Scientist: The target is a helix-turn-helix transcriptional regulator from Corynebacterium: MNTLYSPGAIPVFELRHRVRLAREHASLSQGELAEASGLSRPGIAKIEQGSTKPRRTTLLLIALATGVDSYWLETGESPKTNAFRAPHPPDEHTS

The starting design is a nanobody: EVQLVESGGGLVQAGGSLGLSCSASGLISSIRVYGWYRQAPGKQREFVARIYSSGKALYADTVKGRFTISRDNAKNTVYLQMNSLKPEDTAVYYCSSLDGSAAEYWGQGTLVTVSS

Predicted complex (target, then binder):
Amino acid sequence: MNTLYSPGAIPVFELRHRVRLAREHASLSQGELAEASGLSRPGIAKIEQGSTKPRRTTLLLIALATGVDSYWLETGESPKTNAFRAPHPPDEHTS
Amino acid sequence: EVQLVESGGGLVQAGGSLGLSCSASGLISSIRVYGWYRQAPGKQREFVARIYSSGKALYADTVKGRFTISRDNAKNTVYLQMNSLKPEDTAVYYCSSLDGSAAEYWGQGTLVTVSS
Repeated sequence: MNTLYSPGAIPVFELRHRVRLAREHASLSQGELAEASGLSRPGIAKIEQGSTKPRRTTLLLIALATGVDSYWLETGESPKTNAFRAPHPPDEHTS
Repeated sequence: EVQLVESGGGLVQAGGSLGLSCSASGLISSIRVYGWYRQAPGKQREFVARIYSSGKALYADTVKGRFTISRDNAKNTVYLQMNSLKPEDTAVYYCSSLDGSAAEYWGQGTLVTVSS
């Protein structure tokens, strides 16, 4: 018995899609993400539209503000260290 | 610079309640997000709750409905009210803050022990 299946292209999530997903994961409007990250609301909108390529520091601000993994946000890949943030003594770098 | 100091940790019986507080000092007007994290012995640090400047709060699924994060801007203090505590909630609890330049600040931690 055949399963219903149609072969086709498999789109890849672009950075703009992952930024929106991070924001929606945190249940934030673009304005709320702007306030939480220190970025401008128009800047976030341009990133989500794909009209601006954000710098790595901008992506780090978004990741920290939304609580998503920064490696995944930047690359679209799961972290290869197999975890959320590693346990660490208080340290600005790890959180 | 921001300094964070947690207090309120201690020993409590299962089913009980405990309130944590975290006092912030320094450039507190730059803080965008406060959070609470916890780390049990031998485990990775995990997210508990965060509160945004809008007042919106986000919780880990494991604490939703039992824990409440709040902030008092006049006292520069963030709180974590923990109700219906379970032995699994035993951990060192850390207050955190994030400013608008990606600087993160952490408190020293306060131990919460929930006995059965």

Numbering runs sequentially along each chain, with no antibody scheme. How does the design sit?

Colleague: Its CDR2 lies against target residues S27 to A36 and reaches the backbone of L64 and A65. CDR1 rests on target A36, while CDR3 covers a nonpolar helical patch of target L60, L61, L64 and A65. All structures and binding outcomes here are computed, not measured.

Scientist: The first round is K56->I. Binder K56, in CDR2, forms a salt bridge with target E32 and a hydrogen bond to the target's S27 backbone. What is the expected outcome?

Colleague: Binding is likely much impaired, and no reliable pose emerges. Isoleucine has neither a charge nor a side-chain donor, so it presumably forfeits both links. The starting design remains the parent sequence.

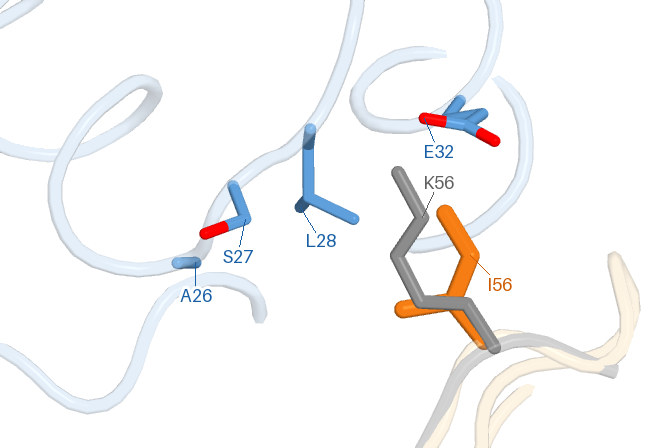
K56->I is laid onto the earlier pose near target S27 and E32, with the old side chain gray, the new one orange and target residues blue. Only one of the repeated predictions is pictured each time, with dashes for its possible hydrogen bonds; some don't hold up in repeat predictions, and the text doesn't count them.

Scientist: Binder Y52, also in CDR2, rests against target L28 and A36 and hydrogen-bonds to the A65 backbone. Does Y52->F strengthen, weaken or preserve binding?

Colleague: It weakens it, by this estimate, and the placement becomes uncertain. Phenylalanine keeps the ring but lacks the hydroxyl, which suggests that the backbone bond matters.

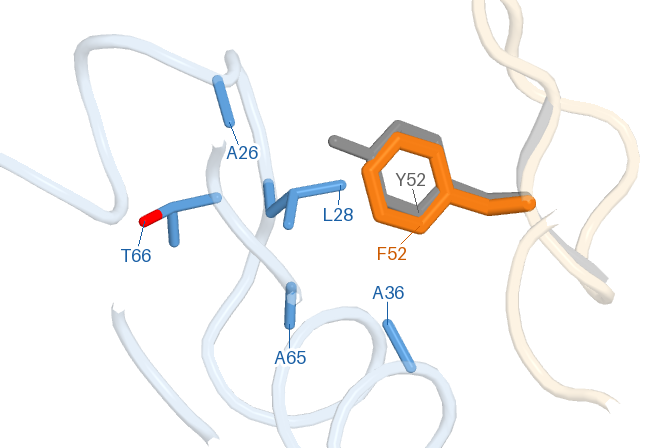
Y52->F is overlaid on the earlier pose beside target L28, A36 and A65.

Scientist: Binder V33, in CDR1, touches target A36. True or false: V33->Q would boost affinity.

Colleague: False; predicted affinity falls steeply, with no dependable pose. A polar amide is probably a poor partner for alanine's methyl group.

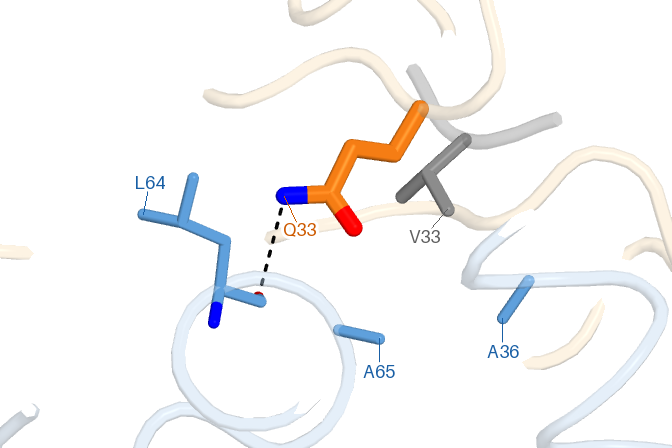
V33->Q is shown with target A36, L64 and A65.

Scientist: In CDR3, binder L98 lies on target L64 and A65. Judge L98->F: does binding drop?

Colleague: No, it is predicted to climb, and F98 enters the parent sequence. The ring keeps both contacts and adds target L61, so it probably fills the nonpolar patch better. Elsewhere, binder K56 settles against target S27, while binder R50, S53 and A102 lose links to target L64, E35 and L61, respectively.

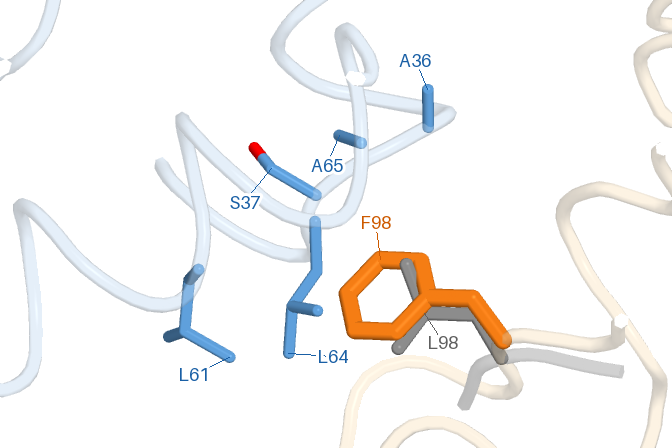
L98->F is shown with target L61, L64 and A65.

Scientist: Binder V33 now only grazes target A36 and A65. How should V33->D compare with the parent sequence?

Colleague: It is likely far weaker, and it cannot be placed reliably. Burying a carboxylate beside two alanines would strip away its water without supplying a countercharge.

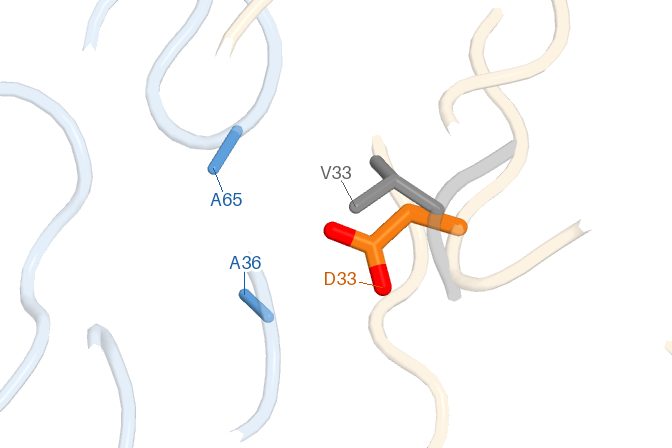
V33->D is laid onto the earlier pose near target A36 and A65.

Scientist: Binder A102, in CDR3, lightly brushes target L60, L61 and L64. What is your best estimate for A102->V?

Colleague: Binding is preserved, by this estimate, and the parent sequence keeps alanine. Valine sits more snugly on target L60 and L61, but binder framework residue W106 loses contact with target P87. The gain and loss may cancel.

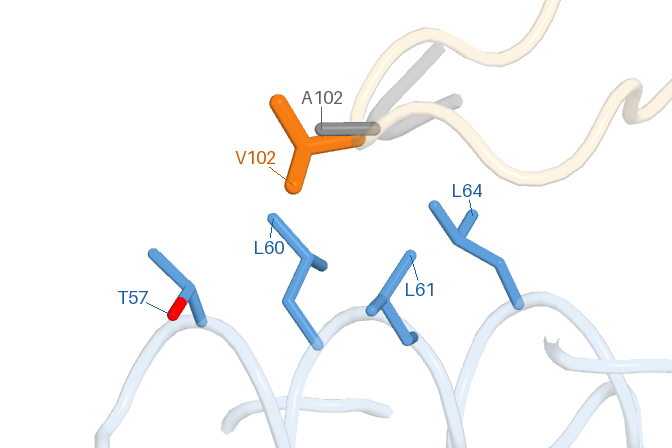
A102->V is shown with target L60, L61 and L64.

Scientist: Back to binder V33 and its faint contact with target A36 and A65. True or false: V33->L would raise affinity.

Colleague: False; predicted affinity stays level, so valine remains. Leucine rests on target A65, and binder E104 gains a salt bridge with target R85. Taken with glutamine and aspartate, this suggests that the position tolerates extra bulk if it is nonpolar.

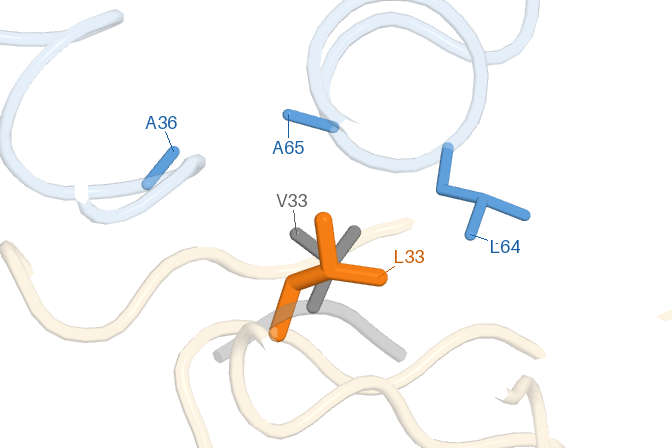
V33->L is shown with target A36, L64 and A65.

Scientist: Binder F98 covers target L61, L64 and A65. Does binding drop with F98->V?

Colleague: Yes, it drops sharply in the prediction, leaving no clear pose. Valine is probably too short to span the patch, which fits phenylalanine also outdoing leucine.

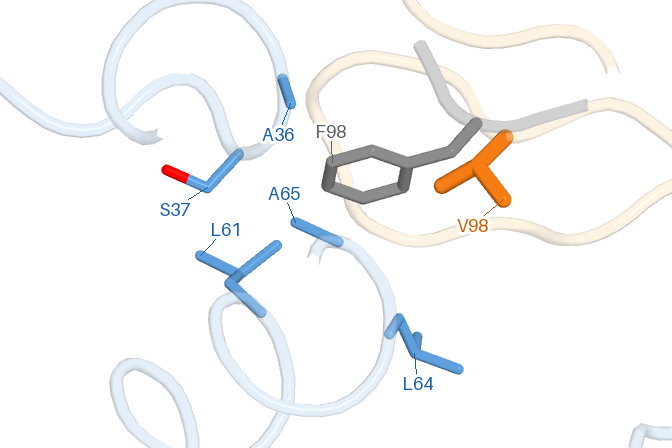
F98->V is shown with target L61, L64 and A65.

Scientist: This round is Y52->I. The binder's tyrosine still touches target L28 and A36 and bonds to the A65 backbone. What is expected?

Colleague: Binding is likely impaired. Isoleucine keeps only the A36 contact. Binder R50 and S53 gain hydrogen bonds to the target's A65 backbone and E35, and binder K56 leans on target E32, but these apparently cannot replace tyrosine's reach and hydroxyl.

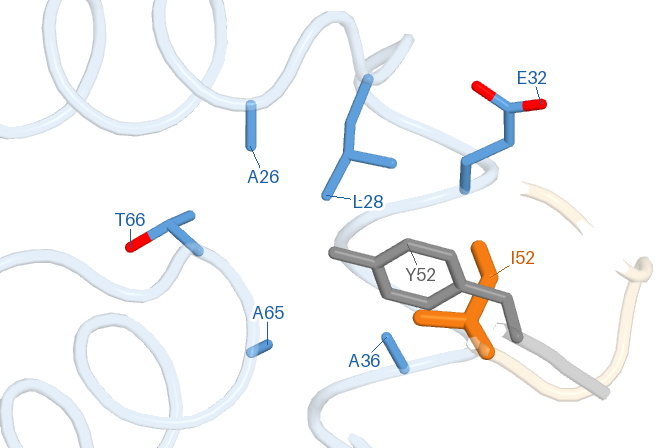
Y52->I is shown with target L28, A36 and A65.

Scientist: Binder K56 holds target S27 and E32, and binder F98 lies across target L61, L64 and A65. Does K56->R + F98->L strengthen, weaken or preserve binding?

Colleague: It weakens it greatly, by this estimate, with no trustworthy pose. Leucine presumably gives back the earlier gain. Yet this variant differs from the starting design only by arginine, so the lost pose hints that positive charge alone is not enough at position 56.

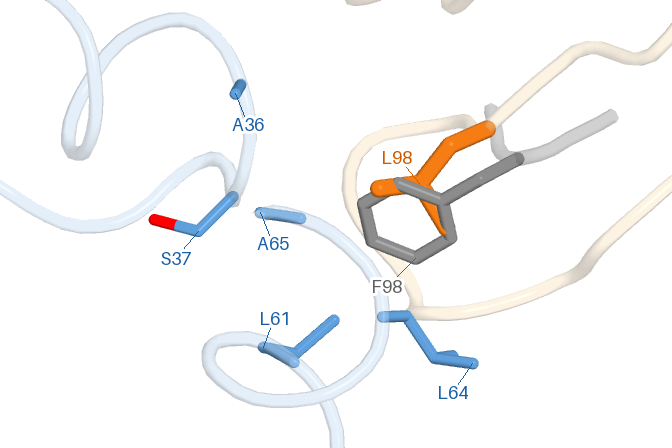
The F98->L edit of the pair is shown with target L61, L64 and A65.

Scientist: True or false: Y52->R, replacing the binder's ring that bridges target L28, A36 and A65, would boost affinity.

Colleague: False; computed affinity plunges, and the pose is unresolved. Arginine can donate hydrogen bonds, but its charge probably sits badly in this largely nonpolar spot.

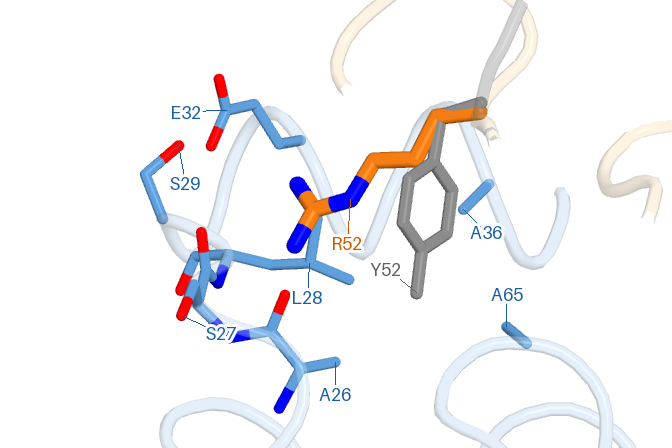
Y52->R is overlaid on the earlier pose near target L28, E32, A36 and A65.

Scientist: Judge K56->N, at the binder lysine that pairs with target E32 and bonds to the S27 backbone. Does binding drop?

Colleague: Yes, a large drop is predicted, without a settled pose. Asparagine is polar but short and neutral. Together with isoleucine and arginine, it suggests that both lysine's charge and its shape count.

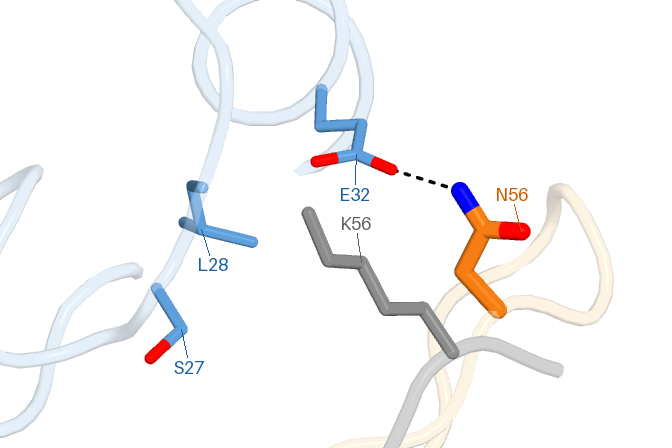
K56->N is shown with target S27, L28 and E32.

Scientist: Binder R32, in CDR1, hydrogen-bonds to the target's E35 backbone and lies against A36. What is the expected outcome of R32->G?

Colleague: Binding is likely much impaired, and no convincing pose appears. Glycine removes the whole side chain and may also loosen the loop. The parent sequence still carries only L98->F.

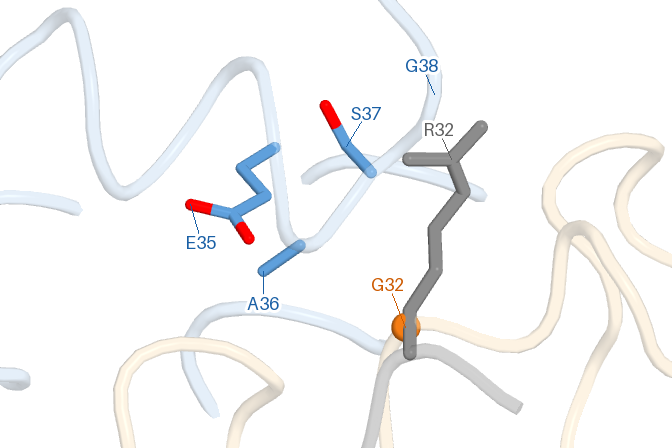
R32->G is shown with target E35, A36, S37 and G38.

Scientist: Binder L58, in CDR2, touches target A26, and binder E104, in CDR3, touches target L64. What is your estimate for L58->N + E104->Q?

Colleague: The pair strengthens binding, by this estimate, and both edits join the parent sequence. N58 keeps the contact with target A26 and adds a hydrogen bond to its backbone, while Q104 stays on target L64. Binder K56 and W106 lose their packing against target S27 and P87. The new bond may help, as may removing a charge beside a leucine, but neither edit can be credited alone.

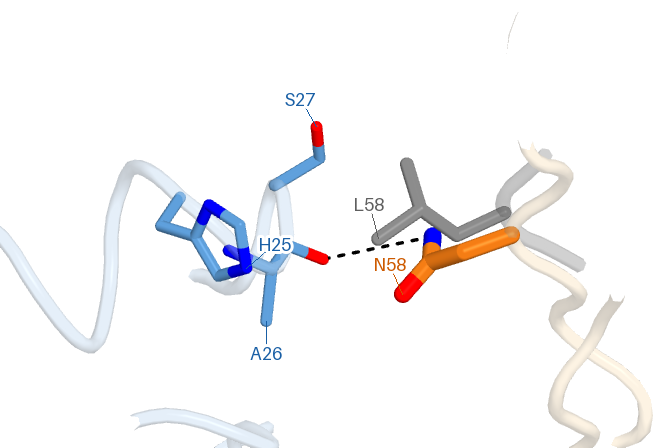
The L58->N edit of the pair is shown with target H25, A26 and S27.

Scientist: Binder G100, in CDR3, just skims target S37 and L61. True or false: G100->S would boost affinity.

Colleague: True, predicted affinity rises greatly, and S100 is carried forward. Serine itself hardly meets target L61, so its own contacts do not explain the gain. The pose shifts, bringing binder V33 onto target A36 and binder A102 onto target L61. Replacing a flexible glycine may steady the loop in a better-fitting shape.

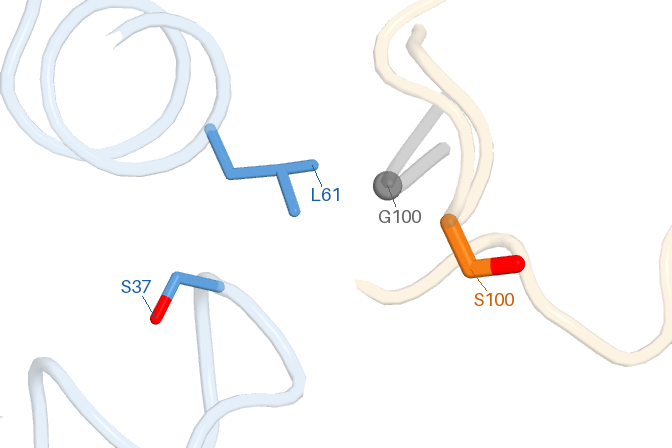
G100->S is shown with target S37 and L61.

Scientist: Binder R50, in CDR2, now makes only glancing contact with target L64 through G67. Does binding drop with R50->Q?

Colleague: Yes, modelled binding drops heavily, even though glutamine hydrogen-bonds to the backbone of target L64 and G67 and binder Y94 gains contact with target P89. Meanwhile, binder R32 loses its contact with target G38, and binder N58 loses its bond to target A26. Arginine may help seat the other residues, though the contacts leave the size of the loss unexplained.

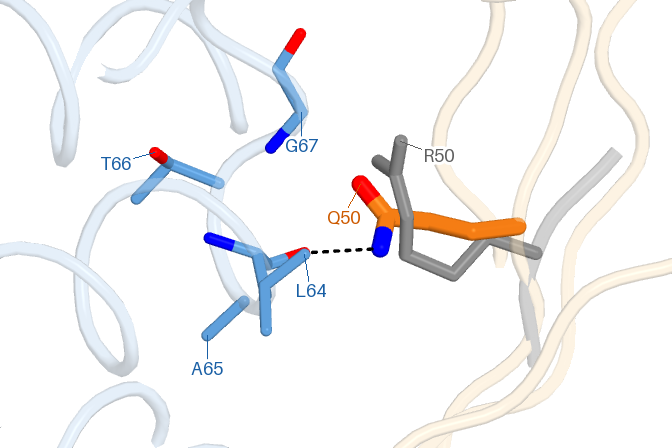
R50->Q is shown with target L64, A65, T66 and G67.

Scientist: Which design comes out best overall?

Colleague: The one carrying L58->N + L98->F + G100->S + E104->Q. It is predicted to bind far better than the start, with a confidently modelled interface. Its sequence is: EVQLVESGGGLVQAGGSLGLSCSASGLISSIRVYGWYRQAPGKQREFVARIYSSGKANYADTVKGRFTISRDNAKNTVYLQMNSLKPEDTAVYYCSSFDSSAAQYWGQGTLVTVSS

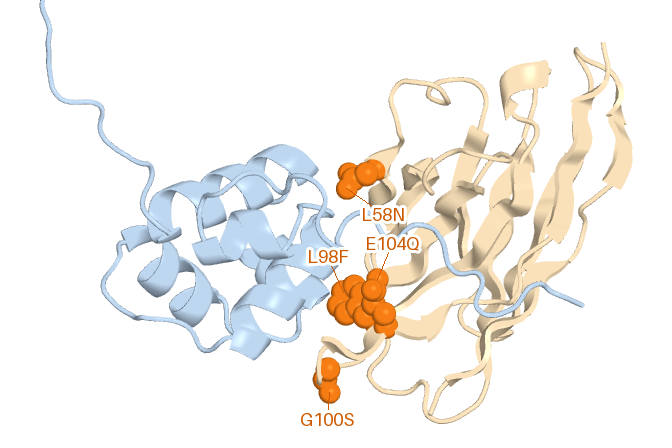
The final complex shows the target in pale blue and the binder in pale orange, with side chains that differ from the start as orange spheres.

Scientist: So what does this target want from a binder?

Colleague: The predictions favor nonpolar cover for its helices, with specific polar links around it. In the binder's CDR3, that means a large ring at 98 over target L61, L64 and A65, alanine or valine at 102, and serine over glycine at 100. In CDR2, they favor tyrosine at 52 for both ring and hydroxyl, lysine at 56 for target E32 and the S27 backbone, and arginine at 50 despite its light contact. In CDR1, they favor arginine at 32, which ends up salt-bridged to target E35, and valine or leucine at 33. Binder N58 and Q104 are supported as a pair.

They disfavor polar or charged side chains at binder position 33, a short one at 98, and the replacements tried at 32, 50, 52 and 56. A new hydrogen bond appears to help only when the rest of the interface stays well seated.